Biochemist: The target is a DUF4352 domain-containing protein from Mucilaginibacter.

Target sequence: MKKLLFLCLPVALLYACGDKAHKTDIEFDKSTEGLHILKVKDTFNVYKGSYFVLTDVKNDTKDTIESVTVDVNYVDQEGDIVAQSNSVTSKPMLPGETVTVENKYDFGTSENDRPYKIQVKAKSMF

Starting nanobody: QVQLVESGGGLVQAGDSLRLSCAASGRTDSILAMGWFRQALGKEREFVAVIFWRGGRAYYTDSVKGRFTISRDNAKNTVYLQMNSLKPEDTAVYYCARVDELTPGLYRDEGWYNYWGQGTQVTVSS

A model of the two together, with the target as the first chain:
Amino acid sequence: MKKLLFLCLPVALLYACGDKAHKTDIEFDKSTEGLHILKVKDTFNVYKGSYFVLTDVKNDTKDTIESVTVDVNYVDQEGDIVAQSNSVTSKPMLPGETVTVENKYDFGTSENDRPYKIQVKAKSMF
Amino acid sequence: QVQLVESGGGLVQAGDSLRLSCAASGRTDSILAMGWFRQALGKEREFVAVIFWRGGRAYYTDSVKGRFTISRDNAKNTVYLQMNSLKPEDTAVYYCARVDELTPGLYRDEGWYNYWGQGTQVTVSS
């Protein structure tokens, strides 16, 4: 047991993501008016207690979208939203373009500080 | 119009208990969370505790864990703060706060709350 903890960050990730560790449930709407969320990944930096959400968004319209906002709701075990973040793209998205949008939230340094569930939504801002 | 009315403050001795109440009026079907902040003389207002309305989960600042208990009565739209083992450093004006609409941020942030009460003084003498 102590030797597993001695295996560095991969062991810490195993505790967060292994058989006995909670994985964050990821919910998202795949499509809204020509914006497609292709995938969502999360990572947790146990050293800093920082939680990251990486969202791949595609512009499936024939138009340039001025900016895209990605909103993330952070949800506890009881279904309450305990935090919210947004991130906005810095450049217009050309038709067919895919970008990765990063959301970051600092919950703490404990393995138990990662969210129970996240809800991810992308929307356009013209 | 939403109003928050605090009660239960006063002067007590170190080691005593005190119970604060905060009754919410106005639109009561939109409460997402209610909590308490405090401001000691010459200091910034700080987070004390929050309870989420639907799920009932509570969160506390570290300095009050194990001594303070936040609870709610959904039928009365009222939040309570039971303060046990009071210390002189708990002396502050205690403010009730309420969340109806989510904004980016976390429950520890003052800016996350939509409505505030007028405050009630708690004084703990040694």

Structural biologist: All structures and binding effects here are computed predictions, with no experiment behind them.

Biochemist: Numbering each chain sequentially, what happens when the nanobody changes arginine 54 to serine and proline 104 to serine?

Structural biologist: Arg54, in CDR2, hydrogen-bonds to the backbone of target Glu78 and Gly79, while Pro104, in CDR3, grazes target Gln84, Ser85 and Asn86. Predicted binding is much weaker, with no reliable placement of the nanobody. Either mutation could be responsible.

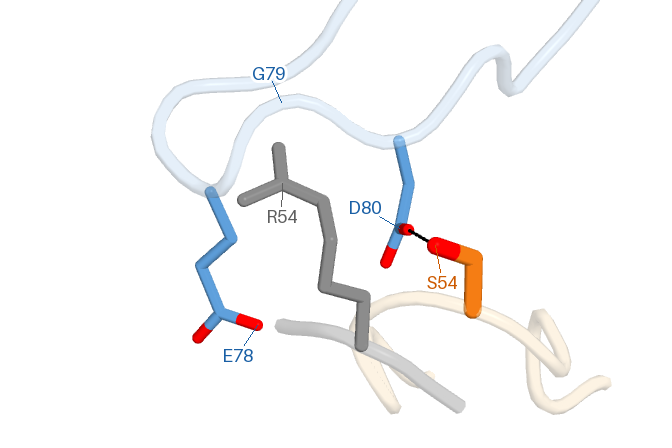
Arginine 54 to serine near target Glu78, Gly79 and Asp80, with the old side chain gray, the new one orange and target residues blue. Throughout, dashed lines are the polar contacts of just the one model drawn; the discussion ignores those that don't recur across predictions.

Biochemist: What about proline 104 to serine alone?

Structural biologist: Giving up the proline's light contact with that target strand weakens predicted binding and leaves the docking uncertain. Proline restricts backbone motion, so it may steady this version of CDR3.

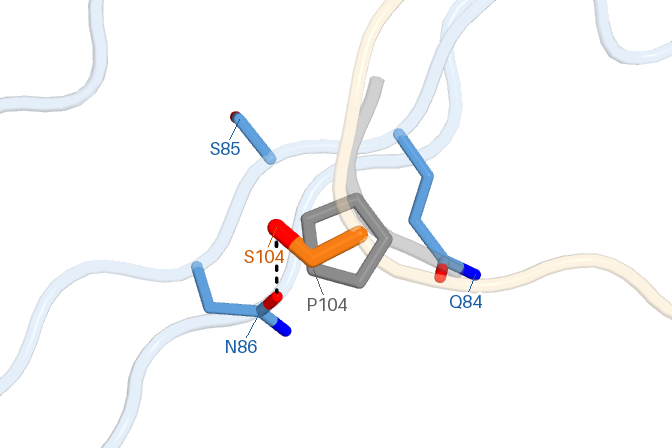
Proline 104 to serine beside target Gln84, Ser85 and Asn86.

Biochemist: And phenylalanine 52 to aspartate?

Structural biologist: This CDR2 ring rests against target Asp80 and Val82. The mutant is predicted to bind far more weakly, without a dependable pose. Aspartate probably both uncovers the hydrophobic valine and repels the acidic loop beside it.

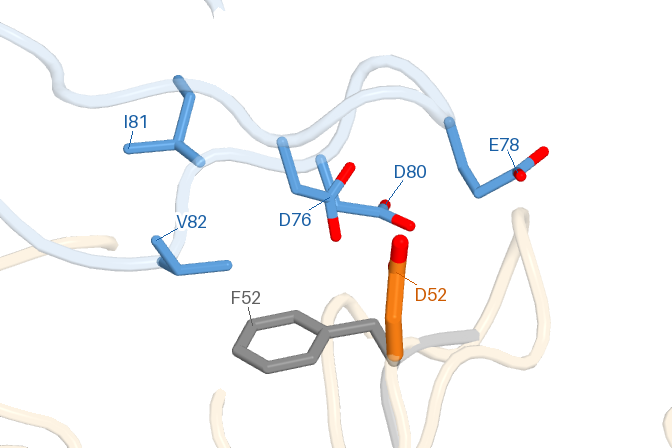
Phenylalanine 52 to aspartate, overlaid on the parent's pose, near target Asp80, Ile81 and Val82.

Biochemist: How does arginine 54 to serine fare by itself?

Structural biologist: Arg54 lies against target Gly79, besides making its hydrogen bonds. Predicted binding is much weaker and the pose is unresolved, so this mutation suffices for a large loss. Serine likely lacks the reach and positive charge that suit this acidic loop. The starting nanobody remains the parent sequence.

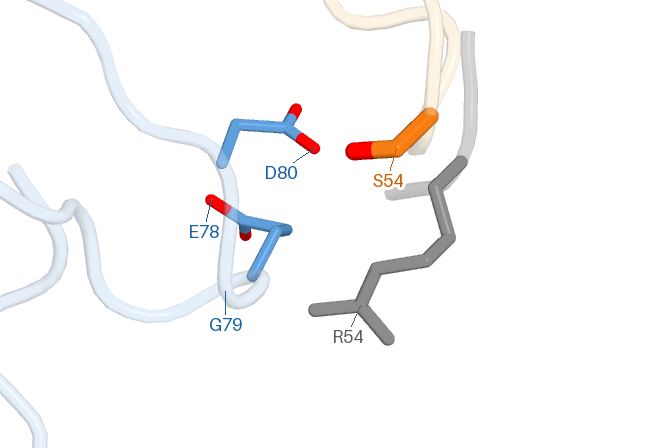
Arginine 54 to serine near target Glu78, Gly79 and Asp80.

Biochemist: Suppose proline 104 to serine comes with leucine 106 to glycine?

Structural biologist: Leu106, in CDR3, sits against target Ala83 and Tyr105, and its backbone hydrogen-bonds to that tyrosine. Predicted binding is much stronger, and this becomes the parent sequence. Gly106 keeps the hydrogen bond, while Ser104 only skims the target. The binder's Arg54 gains a salt bridge to target Asp80, and its Leu102 meets target Gln84, although framework Asp62 now approaches the like-charged target Asp113. Since the serine alone hurts, glycine probably drives the gain, perhaps by letting the loop settle closer, but it is never tested separately.

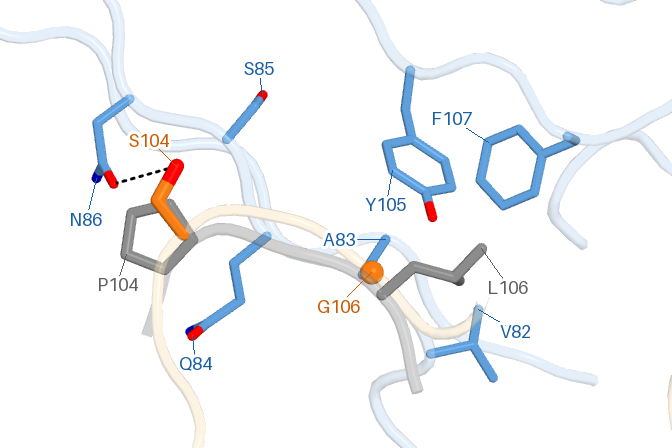
Leucine 106 to glycine and proline 104 to serine along target Val82 to Asn86 and Tyr105.

Biochemist: What does aspartate 109 to tyrosine do?

Structural biologist: Asp109, in CDR3, both touches and hydrogen-bonds to target Tyr105. Binding is predicted to be weaker. The new tyrosine finds no lasting contact, and the binder's Gly106 also loses its bond to that target residue. The compact aspartate seems to help hold the loop there.

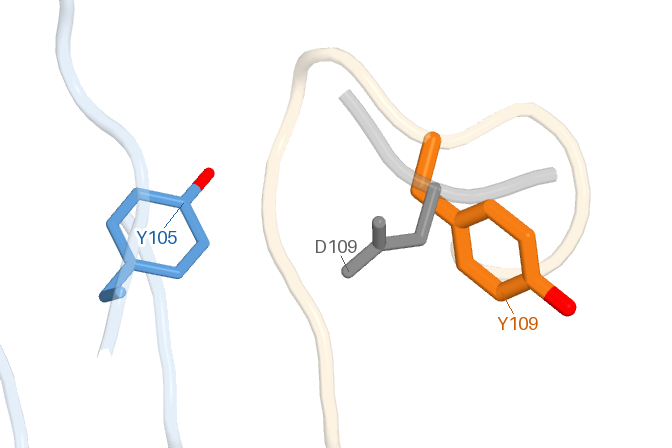
Aspartate 109 to tyrosine beside target Tyr105.

Biochemist: And arginine 57 to tryptophan?

Structural biologist: Arg57, in CDR2, lies against target Asp76 and Glu78. The mutation weakens predicted binding. Tryptophan contacts and hydrogen-bonds to Glu78 but leaves Asp76. A flexible, positive side chain probably suits these acids better than a neutral ring.

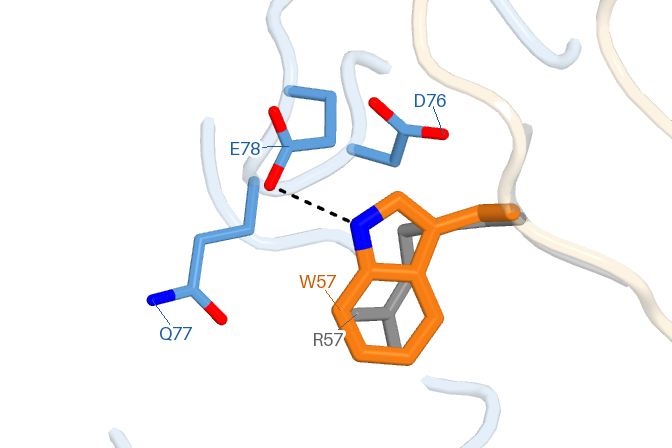
Arginine 57 to tryptophan near target Asp76, Gln77 and Glu78.

Biochemist: What about threonine 103 to asparagine with arginine 108 to methionine?

Structural biologist: Both are in CDR3. Thr103 brushes target Gln84. Arg108 leans on target Phe107, hydrogen-bonds to its backbone, and uses its own backbone to bond to target Tyr105. Predicted binding is weaker. Asn103 stays marginal, while Met108 contacts target Gly108 and makes neither bond. A new salt bridge from framework Lys65 to target Glu111 does not compensate. Losing the arginine's bonds is a plausible cause, though the mutations are not separated.

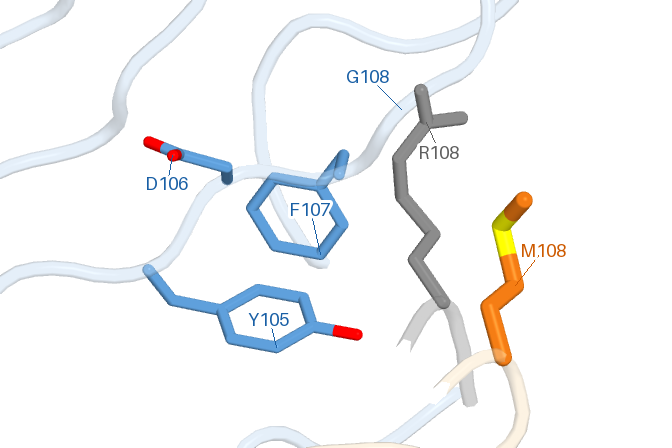
Arginine 108 to methionine beside target Tyr105 to Gly108.

Biochemist: How about glycine 106 to arginine?

Structural biologist: The glycine's contribution is its backbone hydrogen bond to target Tyr105. This mutant has much weaker predicted binding and no trustworthy pose. A long, charged side chain may be hard to accommodate where the backbone comes so close.

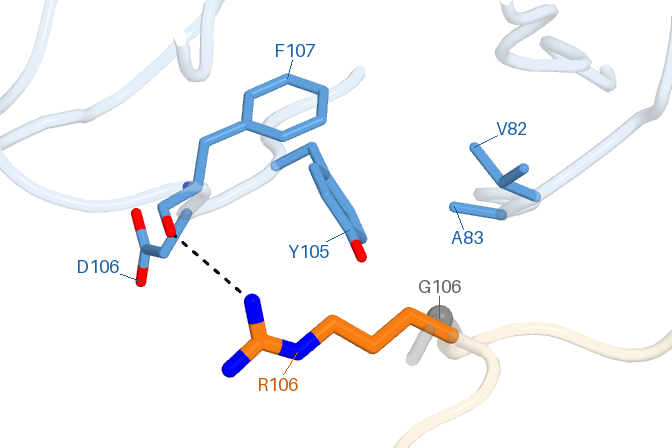
Glycine 106 to arginine near target Val82, Ala83 and Tyr105.

Biochemist: And leucine 32 to lysine?

Structural biologist: Leu32, in CDR1, has no consistent contact with the target. Predicted binding is stronger, so the parent sequence now includes Lys32. The lysine makes no regular contact either, which leaves the gain unexplained by contacts. Long-range attraction to the acidic surface is one possibility.

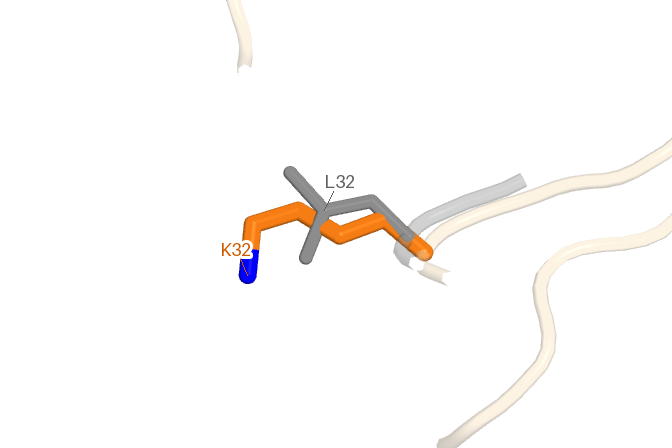
Leucine 32 to lysine, with no target residue near enough to draw.

Biochemist: What happens with glycine 106 to tyrosine?

Structural biologist: Again the starting point is one backbone bond to target Tyr105. The prediction is much weaker binding. Yet the tyrosine keeps that bond, presses against target Ala83, Tyr105 and Phe107, and bonds to the Phe107 backbone. Elsewhere some contacts form, but framework Asp62 loses a hydrogen bond to target Thr109, and Lys65 loses a salt bridge to target Asp113. Bulk here may shift the whole nanobody, so added local contact need not help.

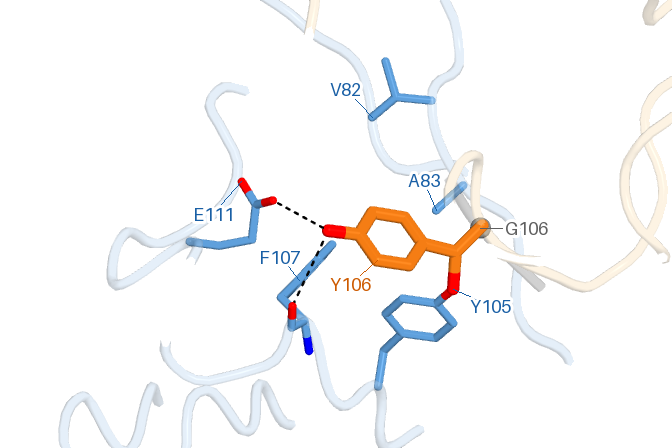
Glycine 106 to tyrosine near target Ala83, Tyr105 and Phe107.

Biochemist: And arginine 108 to serine?

Structural biologist: Arg108 engages target Tyr105 and Phe107. With serine, predicted binding is weaker. The bond to the Phe107 backbone survives, but the packing and the Tyr105 bond go. The framework also trades its links to target Thr109 and Asp113 for other contacts. Arginine's length and polar tip probably matter together.

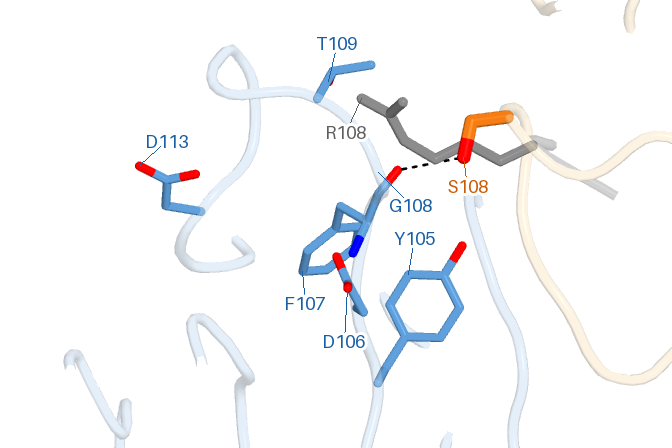
Arginine 108 to serine near target Tyr105, Phe107 and Asp113.

Biochemist: What about glycine 55 to phenylalanine with tyrosine 107 to phenylalanine?

Structural biologist: Gly55, in CDR2, hydrogen-bonds through its backbone to target Asp80. Tyr107, in CDR3, pairs backbones with target Val82, nestles against it and target Phe107, and makes a backbone bond to target Tyr105. Together the mutations make predicted binding much weaker. Phe55 loses the Asp80 bond and touches target Glu78, while the new ring at 107 retains only Val82. Both sites give something up, so either could be the cause.

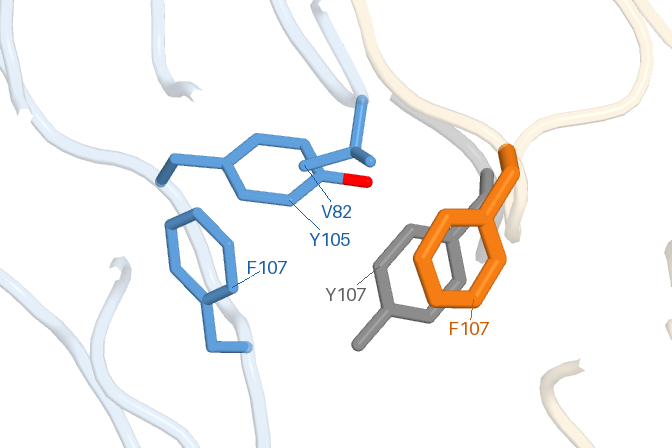
Tyrosine 107 to phenylalanine near target Val82, Tyr105 and Phe107.

Biochemist: And glycine 56 to asparagine with glycine 106 to proline?

Structural biologist: Gly56, in CDR2, just reaches target Asp80, and Gly106 bonds to target Tyr105. Predicted binding is far weaker, with no settled arrangement. Proline lacks a backbone amide hydrogen and could distort CDR3, but the asparagine may contribute too.

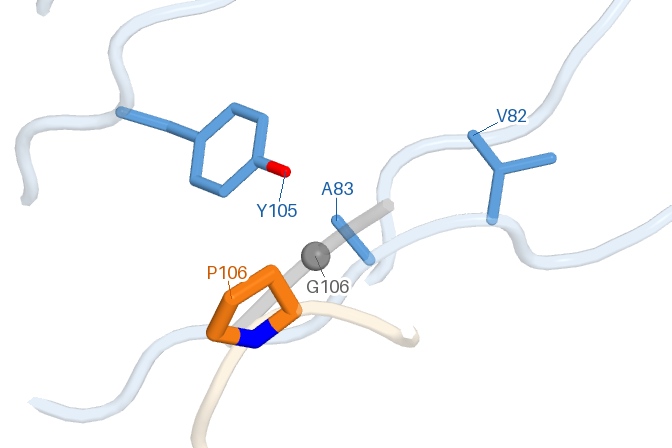
Glycine 106 to proline near target Val82, Ala83 and Tyr105.

Biochemist: How does glycine 55 to alanine with arginine 108 to leucine fare?

Structural biologist: Gly55 holds target Asp80, and Arg108 holds target Tyr105 and Phe107. The pair is predicted to bind more weakly. Ala55 touches target Glu78 instead, and Leu108 still rests on Phe107 but makes no hydrogen bonds. The binder's Lys65 also loses its salt bridge. Nonpolar contact seems a poor substitute for these bonds, though neither mutation is isolated.

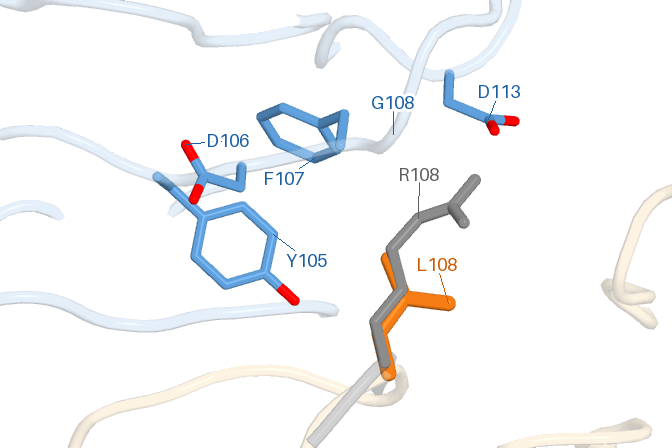
Arginine 108 to leucine beside target Tyr105, Phe107 and Gly108.

Biochemist: And arginine 57 to serine with tyrosine 107 to isoleucine?

Structural biologist: In the current parent sequence, Arg57 spans target Asp76 to Glu78 and hydrogen-bonds to Gln77, while Tyr107 links target Val82, Tyr105 and Phe107. Much weaker binding is predicted. Ser57 bonds to target Asp76 and Asp80, but the binder's Gly55 loses its own Asp80 bond, and Ile107 keeps only Val82. Lost charge and lost aromatic contact could both count.

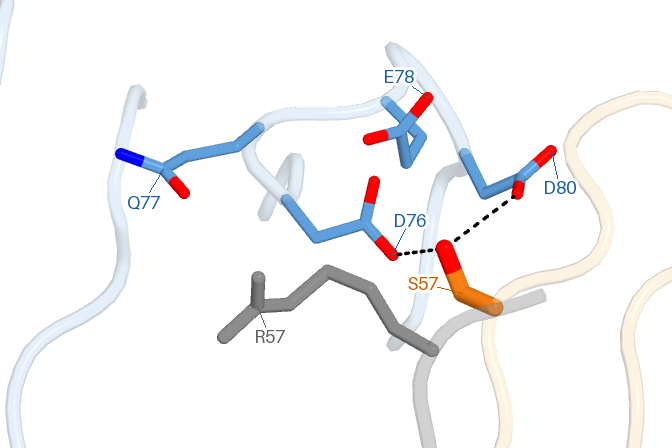
Arginine 57 to serine near target Asp76, Gln77, Glu78 and Asp80.

Biochemist: What about tyrosine 107 to arginine?

Structural biologist: The tyrosine lies against target Val82 and Phe107. This single mutation makes predicted binding much weaker, and no clear docking emerges. A charged group probably fits that hydrophobic patch poorly.

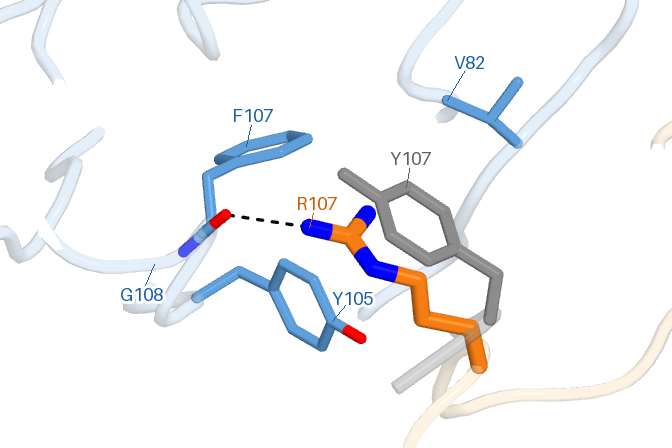
Tyrosine 107 to arginine near target Val82, Tyr105 and Phe107.

Biochemist: And glycine 55 to asparagine with tyrosine 107 to phenylalanine?

Structural biologist: Gly55 bonds to target Asp80, and Tyr107 contacts target Val82, Tyr105 and Phe107. Predicted binding is again much weaker, with the pose undetermined. The turn may need glycine, or the tyrosine's hydroxyl may matter, but neither mutation appears alone.

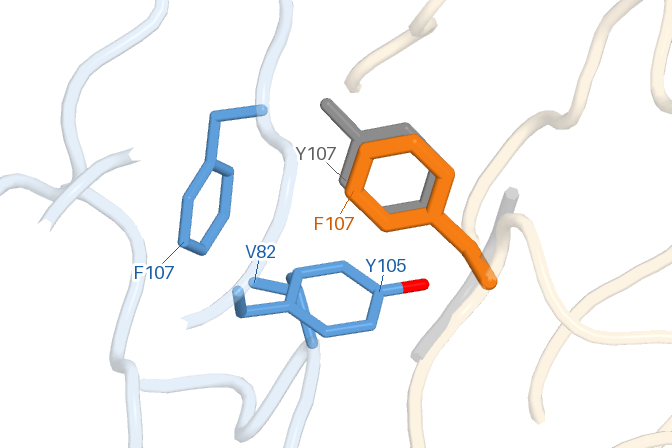
Tyrosine 107 to phenylalanine beside target Val82, Tyr105 and Phe107.

Biochemist: Which design comes out best overall?

Structural biologist: The one carrying leucine 32 to lysine, proline 104 to serine and leucine 106 to glycine. Its modeled interface is well defined, and its predicted binding is much stronger than the starting nanobody's.

Final sequence: QVQLVESGGGLVQAGDSLRLSCAASGRTDSIKAMGWFRQALGKEREFVAVIFWRGGRAYYTDSVKGRFTISRDNAKNTVYLQMNSLKPEDTAVYYCARVDELTSGGYRDEGWYNYWGQGTQVTVSS

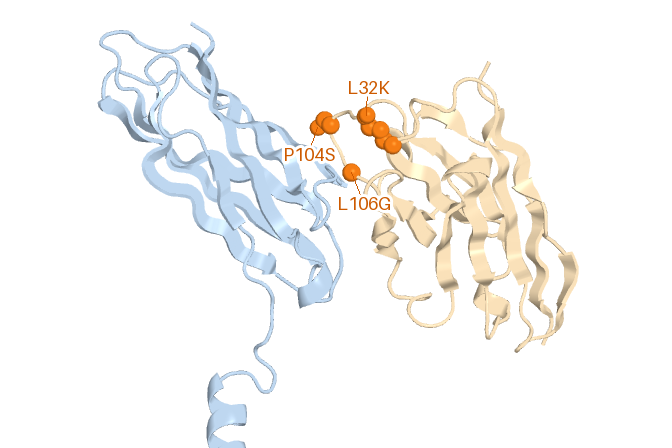
The whole final complex, with the target pale blue, the binder pale orange and the side chains that differ from the start as orange spheres.

Biochemist: So what does this target want from a binder?

Structural biologist: At the target's acidic loop, Asp76 to Asp80, the predictions favor long, positive side chains at binder positions 54 and 57, and probably glycine at 55. Target Val82 is covered by the binder's aromatic Phe52, Tyr59, Tyr107 and Trp112, with Leu102 on neighboring target Ile81, although only 52 and 107 among these are varied.

In CDR3, the backbones of Gly105 and Tyr107 pair with target Gln84 and Val82. The predictions favor glycine at 106, tyrosine at 107, arginine at 108 and aspartate at 109 to engage target Tyr105 and Phe107. Framework Asp62 and Lys65 add polar contacts at the edge. Lys32 is favored without a direct contact, and Ser104 is supported only alongside Gly106.

The changes to avoid, by these predictions, are bulk at 106, aspartate at 52, arginine at 107, and neutral replacements for the interface arginines or Asp109.